# Designing a minibinder for a TPR repeat-containing protein from Nostocaceae

Target sequence: MNKLNIYETWFDQGMALQESDKHAEALACFQKAIEMKPDFIPAWVYQGISLEQLERYDEALASFDEAIEINPNVTDLWYNKGATLCTLQHYEDAMTCFDKVLEIDPNNAIAQTARSLTLSTLESFKQAQKSTTLDVKEQPALSHVLNNTEARTTKVAKLSKL

Starting binder sequence: MRERERERERERERRRRRRRRRRRIRREFRKLEGRLKGLQEEIEEGSDGNPDEFFRNLIKIWNQERWLNRLEEEEEEE

Modelled complex:
Amino acid sequence: MNKLNIYETWFDQGMALQESDKHAEALACFQKAIEMKPDFIPAWVYQGISLEQLERYDEALASFDEAIEINPNVTDLWYNKGATLCTLQHYEDAMTCFDKVLEIDPNNAIAQTARSLTLSTLESFKQAQKSTTLDVKEQPALSHVLNNTEARTTKVAKLSKL
Amino acid sequence: MRERERERERERERRRRRRRRRRRIRREFRKLEGRLKGLQEEIEEGSDGNPDEFFRNLIKIWNQERWLNRLEEEEEEE
């Protein structure tokens, strides 16, 4: 082990800052680790996690995708990408990610739970969407406003409880 | 002679510290397992709970388990 590996030093500092909930500072450290060693997968993972904590979700997805290009068989990349997609309510794409985690590690209980929750959430969204479609047709001026996934999900959730 | 005794004392203290740290790591794994089990039960009960909160808790559990796995690997290397 080379104790003079600068990228590992930046990574370790980033990890300490993340443990202290200093996500912007941690992000900067992970970025420096990536500059030093672009194929150091752990730095890409934690950069994406820091970006997610800062609510910069599209950048988090890009970070996970860059690392997936380097090594697509790392469960952390797929799981965190799927989780970020769930935050964005992109449940079909999230399902693909959790399926990939389970291809790599079929007995992972956390990924099994995440997949099951994603599936049930997607089914509930589709079922409420069928009920809302009737209501939207009765009020056509609102139909084009409901193209936003987040707005539709909120409205669908309220109507599905009826 | 006295040097040998001091070396044995240092070795016993290092073993005691390693046992204490391993016990702490095992305790944290059990806490995570319990949190996952509780979350699974809430999801299966068909709760109307906000799925975003369930997903955030699953992310936290995943990241904490990875952290504990790293700590456990470091202890085995020592």

Every structure and outcome here is a prediction, and none rests on measured binding.

## 1. L36F/W62Q

How does L36F/W62Q compare with the starting binder?

Result: It is a poorer predicted binder, so the start remains the current lead. In helix 2, W62 lies against target T75, D76, Y79, V101, N108 and I110 and hydrogen-bonds to D76; glutamine keeps only Y79. In helix 1, L36 meets target A109, I110 and T113, whereas phenylalanine just grazes I110. The binder shifts, and either loss could be responsible.

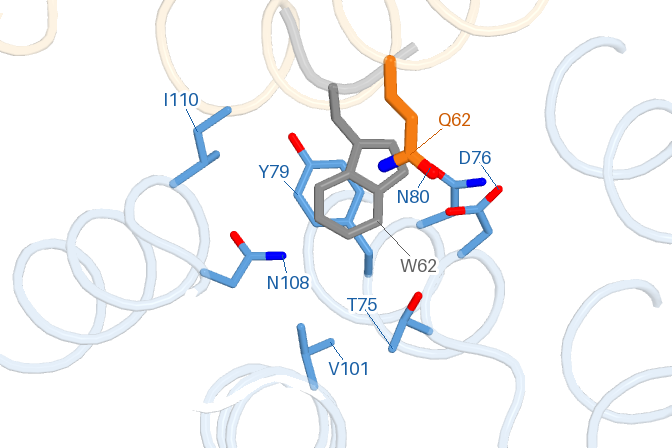
W62Q, with the old side chain gray, the new one orange, and target residues including D76, Y79 and I110 blue. In every panel, a dashed line is a polar contact in that particular model; the discussion ignores those that don't recur across predictions.

## 2. W67Y/R70Y/E77R

What follows from W67Y/R70Y/E77R, in helix 2 and the loop after it?

Result: This mutant is a better predicted binder and becomes the current lead. Where R70 only brushed target Y46, tyrosine rests on target F11 and M15 and hydrogen-bonds to D12. R77 forms a salt bridge with target D12, which the glutamate lacked, while position 67 trades target M15 for E19. Aromatic packing and complementary charge may both help.

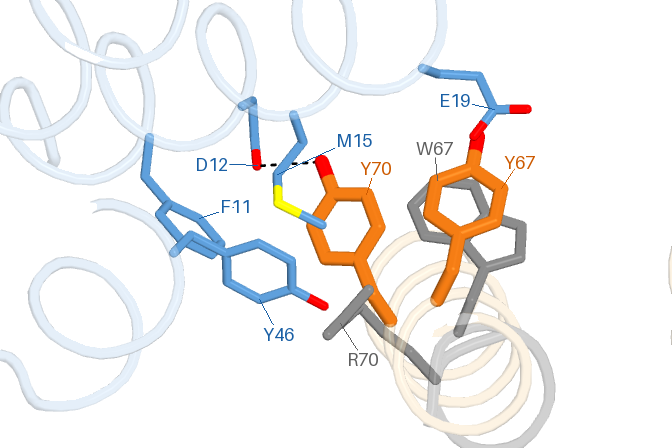
R70Y and W67Y near target F11, D12, M15 and E19.

## 3. P51F/E74R

How does P51F/E74R, at opposite ends of helix 2, fare?

Result: A better predicted binder emerges and takes over as the current lead. Proline scarcely reached target L117 and T121, but phenylalanine covers both, along with Y91. R74 replaces a like-charge encounter with target D12 by a salt bridge, and leans on target L4 and E8. As the binder shifts, its F29 takes over target A109 and I110 from its L36. Neither mutation can be credited alone.

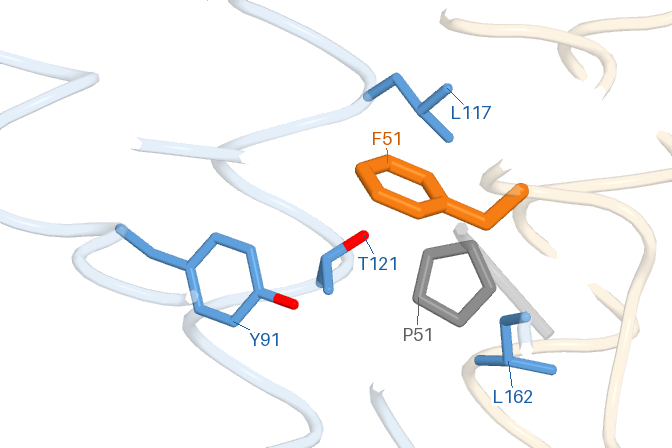
P51F beside target Y91, L117 and T121.

## 4. F55L/Q64A

What does F55L/Q64A do in helix 2?

Result: It gives a much poorer predicted binder and is discarded. F55 sits among target A83, C86, F98 and A114; leucine loses A114, and the binder moves. Q64 had no lasting contact, and alanine hardly reaches target Y46. An underfilled hydrophobic pocket at 55 is the likelier cause.

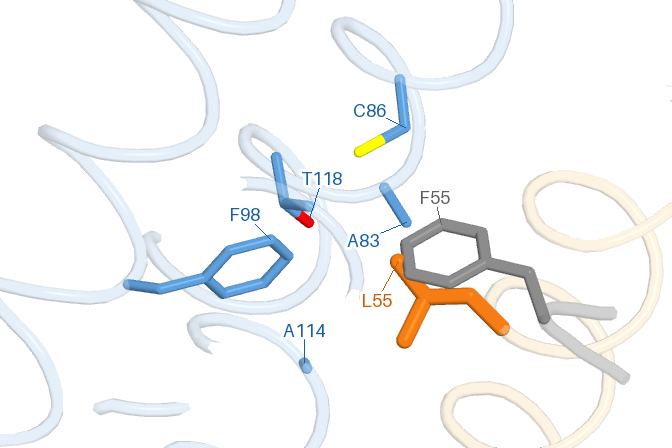
F55L among target A83, C86, F98 and A114.

## 5. F51R/L58V/R77A

How does F51R/L58V/R77A compare with the current lead?

Result: The mutant is a much poorer predicted binder, and the lead stands. R51 hydrogen-bonds to target T121 but gives up the ring's contacts with Y91 and L117. In the shifted complex, V58 meets target Y79 instead of I110, T113 and A114. Alanine removes the salt bridge that R77 by now makes with target E8. Any of these losses could matter.

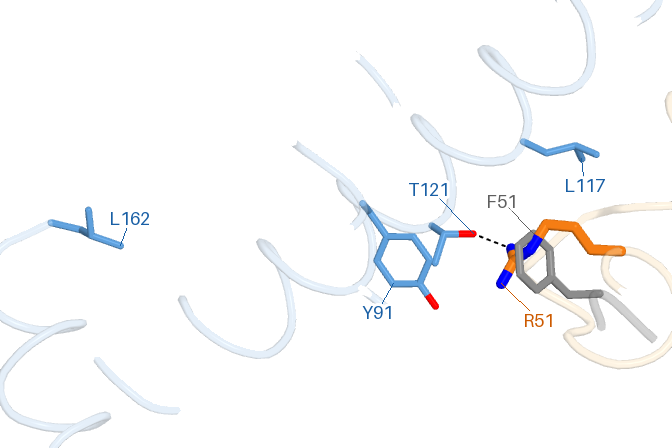
F51R beside target Y91, L117 and T121.

## 6. R17E/W62Q

What happens with R17E/W62Q?

Result: This is a much poorer predicted binder and is dropped. Position 17, in helix 1, has no stable contact with either charge. Q62 still touches target D76 and Y79 but loses the hydrogen bond and the rest of tryptophan's footprint, and the binder shifts. As in mutant 1, glutamine seems too small and polar to replace the indole.

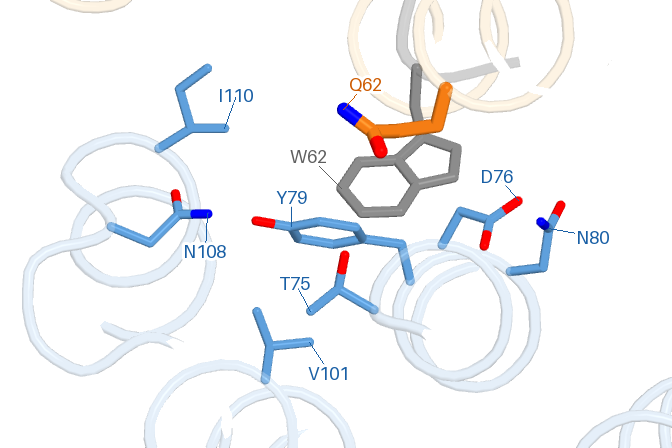
W62Q near target D76, Y79, V101 and I110.

## 7. L36F/D52L

What is the effect of L36F/D52L?

Result: The pair makes a poorer predicted binder, leaving the current lead in place. F36 keeps leucine's contacts with target T113 and L117 and adds S116. Early in helix 2, L52 skims target T87, where aspartate had no regular partner. These contacts do not explain the decline.

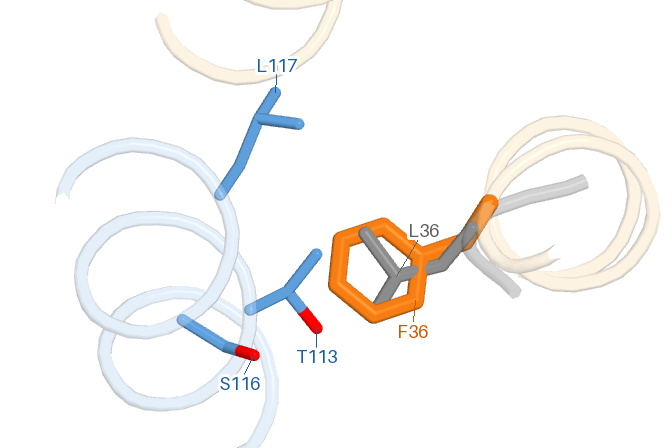
L36F beside target T113, S116 and L117.

## 8. D52L/I59S

How does D52L/I59S fare?

Result: It is a better predicted binder, and both mutations enter the current lead. Midway along helix 2, S59 exchanges isoleucine's packing against target A83 for a hydrogen bond to target Y79. L52 again only skims target T87, and binder F51 gains target C86. Since mutant 7 also carries D52L, serine's small polar side chain is the more plausible contributor, though it is never tested alone.

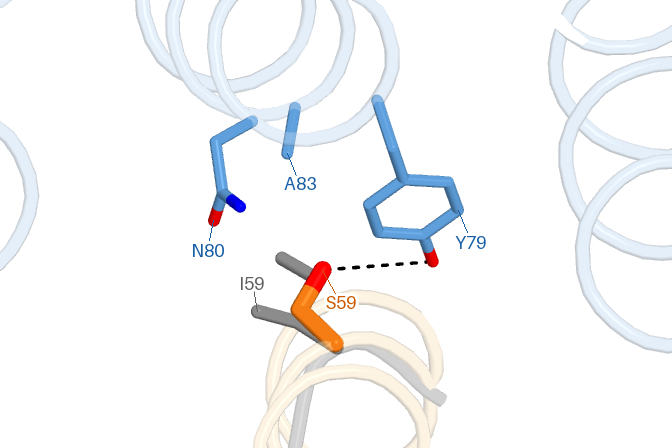
I59S near target Y79, N80 and A83.

## 9. D48N/N63Y/Y70R

What comes of D48N/N63Y/Y70R?

Result: A much poorer predicted binder results and is set aside. It has no reliable modelled position, so its contacts are unknown. In the current lead, N63 hydrogen-bonds to target N80 and, through a backbone bond, Y46. Y70 lies on target F11, F40 and P42, while loop residue D48 has no partner. Crowding at 63 or losing the ring at 70 could be to blame.

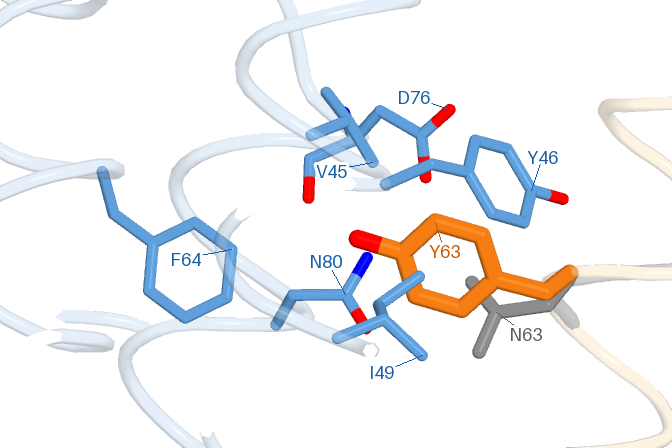
N63Y, overlaid on the earlier design's pose, near target Y46, I49 and N80.

## 10. Q40R/G46S

What does Q40R/G46S do, in helix 1 and the following loop?

Result: It yields a poorer predicted binder and is not kept. Q40 hydrogen-bonds to target S116 and S120, whereas the longer arginine bonds to T113 instead. Binder F29 also leaves target A109, I110 and T113. Binder position 46 makes no steady contact either way, which suggests that glutamine's fit to the serines matters.

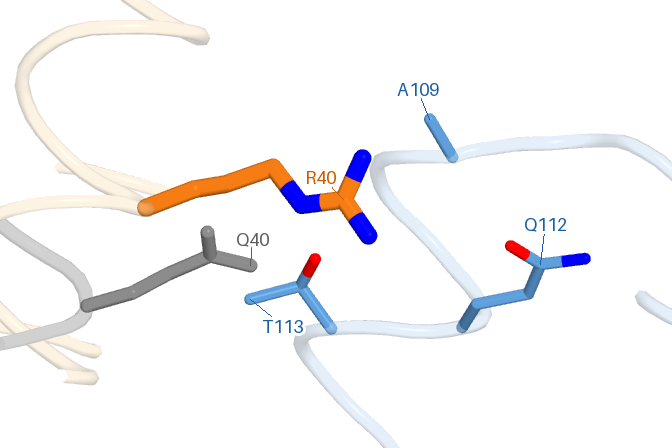
Q40R near target A109, Q112 and T113, with the old binder overlaid on the new pose.

## 11. F29N/F51V

How does F29N/F51V compare?

Result: The current lead stays, as this is a poorer predicted binder. N29 abandons phenylalanine's patch on target A109, I110 and T113, and binder L36 moves onto part of it. V51 loses target C86 and Y91 and merely brushes L117 and T121. Reduced hydrophobic cover at either site could account for the outcome.

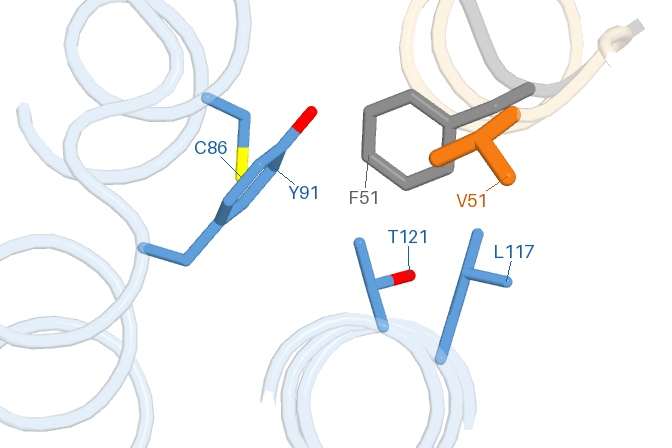
F51V beside target C86, Y91, L117 and T121.

## 12. G46N/F55M

What follows from G46N/F55M?

Result: This too is a poorer predicted binder and goes no further. Binder position 46 still has no lasting contact. M55 retains target F98 and A114 and reaches L117, but loses A83 and C86. A flexible chain probably fills this pocket less well than a flat ring.

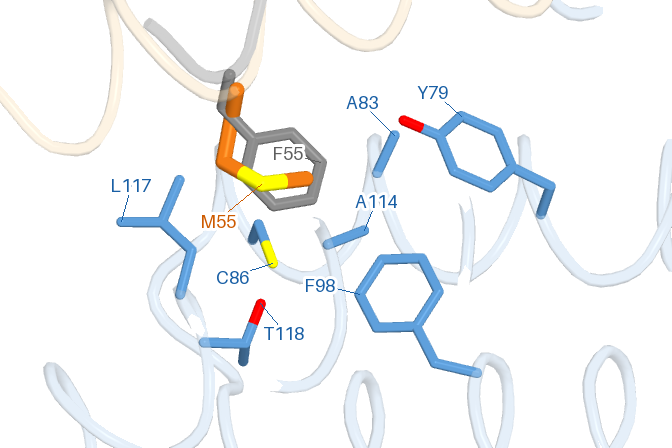
F55M among target A83, C86, F98, A114 and L117.

## 13. D48P/F55L/W62Q

How does D48P/F55L/W62Q fare?

Result: It is a poorer predicted binder, so the current lead holds. L55 loses target A83 and F98, though it gains a backbone hydrogen bond with Y79. Q62 again keeps only target D76 and Y79, and P48 newly grazes target T121. Lost aromatic packing fits the decline, but the contacts leave unclear why it is milder than in mutants 4 and 6.

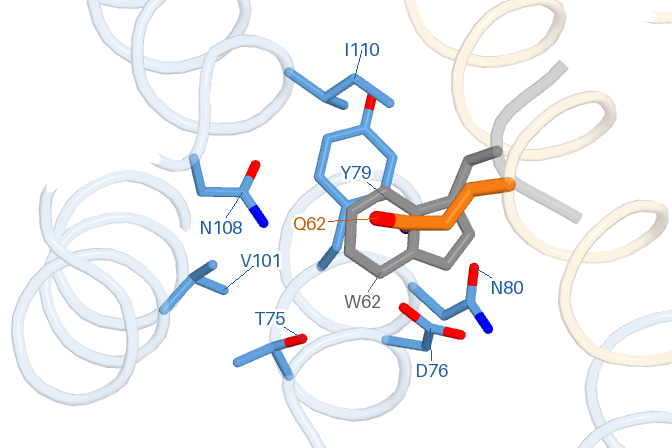
W62Q near target T75, D76, Y79 and I110.

## 14. F51L/F54L

What happens with F51L/F54L, a helical turn apart?

Result: The mutant is a much poorer predicted binder and is rejected. L51 keeps target L117 but loses C86, Y91 and T121. L54 hardly reaches target L117 and lets go of T113. Both sites stay hydrophobic, so the size and shape of the rings probably count.

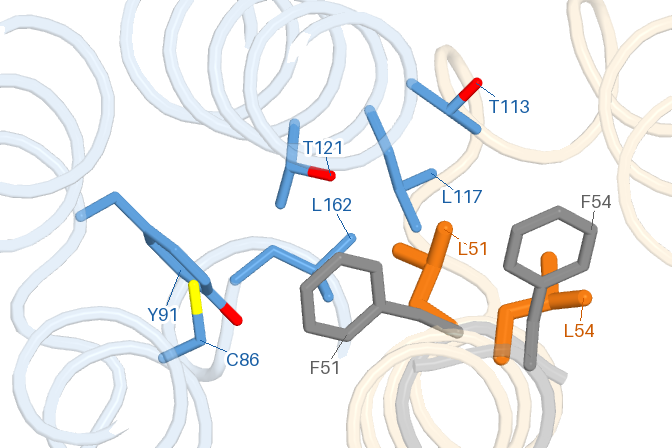
F51L and F54L near target C86, Y91, T113, L117 and T121.

## 15. I43F/F55I/L58F

What is the effect of I43F/F55I/L58F?

Result: These mutations produce a much poorer predicted binder, and none is retained. Late in helix 1, F43 rests on target S120 and T121 in place of a backbone hydrogen bond with S124. I55 gains a backbone bond with target Y79 but loses C86 and F98. F58, although larger than leucine, loses target A114. Extra bulk nearby apparently cannot replace the ring at 55.

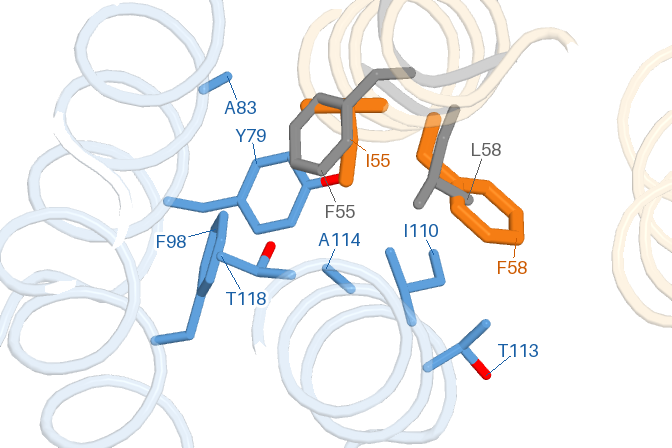
F55I and L58F near target A83, F98, I110, T113 and A114.

## 16. L58F/R74W

How does L58F/R74W compare?

Result: It is a much poorer predicted binder, and the current lead is unchanged. F58 keeps target I110 but loses T113 and A114, perhaps because the ring cannot sit as close as leucine. W74 lies against target E8 and F11, forfeiting L4 and the salt bridge with D12. Their separate costs are unknown.

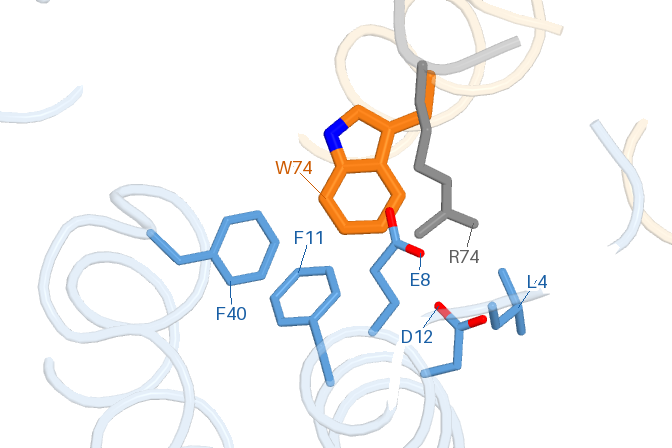
R74W near target L4, E8, F11 and D12.

## 17. L36V/I61L

What does L36V/I61L do?

Result: It is a comparable predicted binder and does not displace the current lead. V36 loosens leucine's contact with target T113 and L117, while position 61 in helix 2 just brushes target I110 with either side chain. Both sites seem to tolerate modest aliphatic changes.

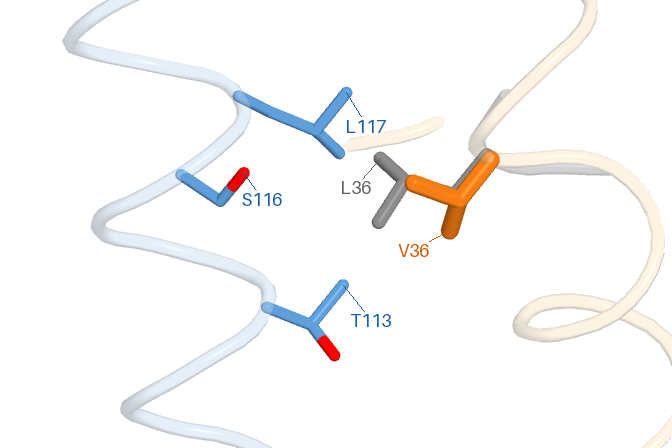
L36V beside target T113, S116 and L117.

## 18. L39P/I43M

How does L39P/I43M, in helix 1, fare?

Result: A poorer predicted binder results and is not adopted. P39 loses leucine's contact with target L117, and M43 lacks the backbone hydrogen bond with target S124. Binder Q40 also loses its bonds to target S116. Proline may distort the helix, though its effect is not isolated.

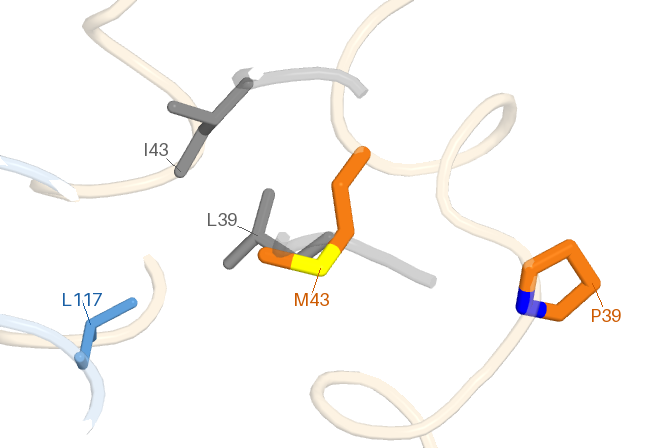
I43M and L39P near target L117, with the old binder overlaid on the new pose.

## The best design

Mutant 8 is the best overall, a much better predicted binder than the start, with a confidently modelled interface. It carries P51F/D52L/I59S/W67Y/R70Y/E74R/E77R.

Final sequence: MRERERERERERERRRRRRRRRRRIRREFRKLEGRLKGLQEEIEEGSDGNFLEFFRNLSKIWNQERYLNYLEEREERE

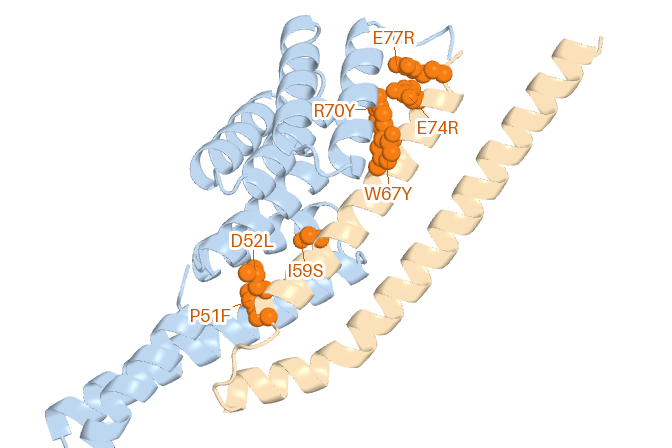
The whole final complex, with the target pale blue, the binder pale orange and side chains that differ from the start as orange spheres.

## What this target wants

The predictions favor an aromatic face on binder helix 2: F51 over target C86, Y91, L117 and T121, F54 against T113 and L117, F55 among A83, C86, F98 and A114, and W62 across D76, Y79 and I110. Between them, binder position 58 appears to suit leucine, and 59 a serine that bonds to target Y79.

Further along, they favor binder N63 beside target N80, Y70 on target F11, F40 and P42, and arginines at 74 and 77 facing the target's acidic D12 and E8. Helix 1 supports the interface with hydrophobic F29 and L39, and with Q40 bonded to target S116 and S120.

Changes to avoid include smaller or polar replacements for the aromatic residues, valine or phenylalanine at 58, acidic residues near target D12, and proline at 39. Because the mutations are tested in groups, each single-position preference remains an inference.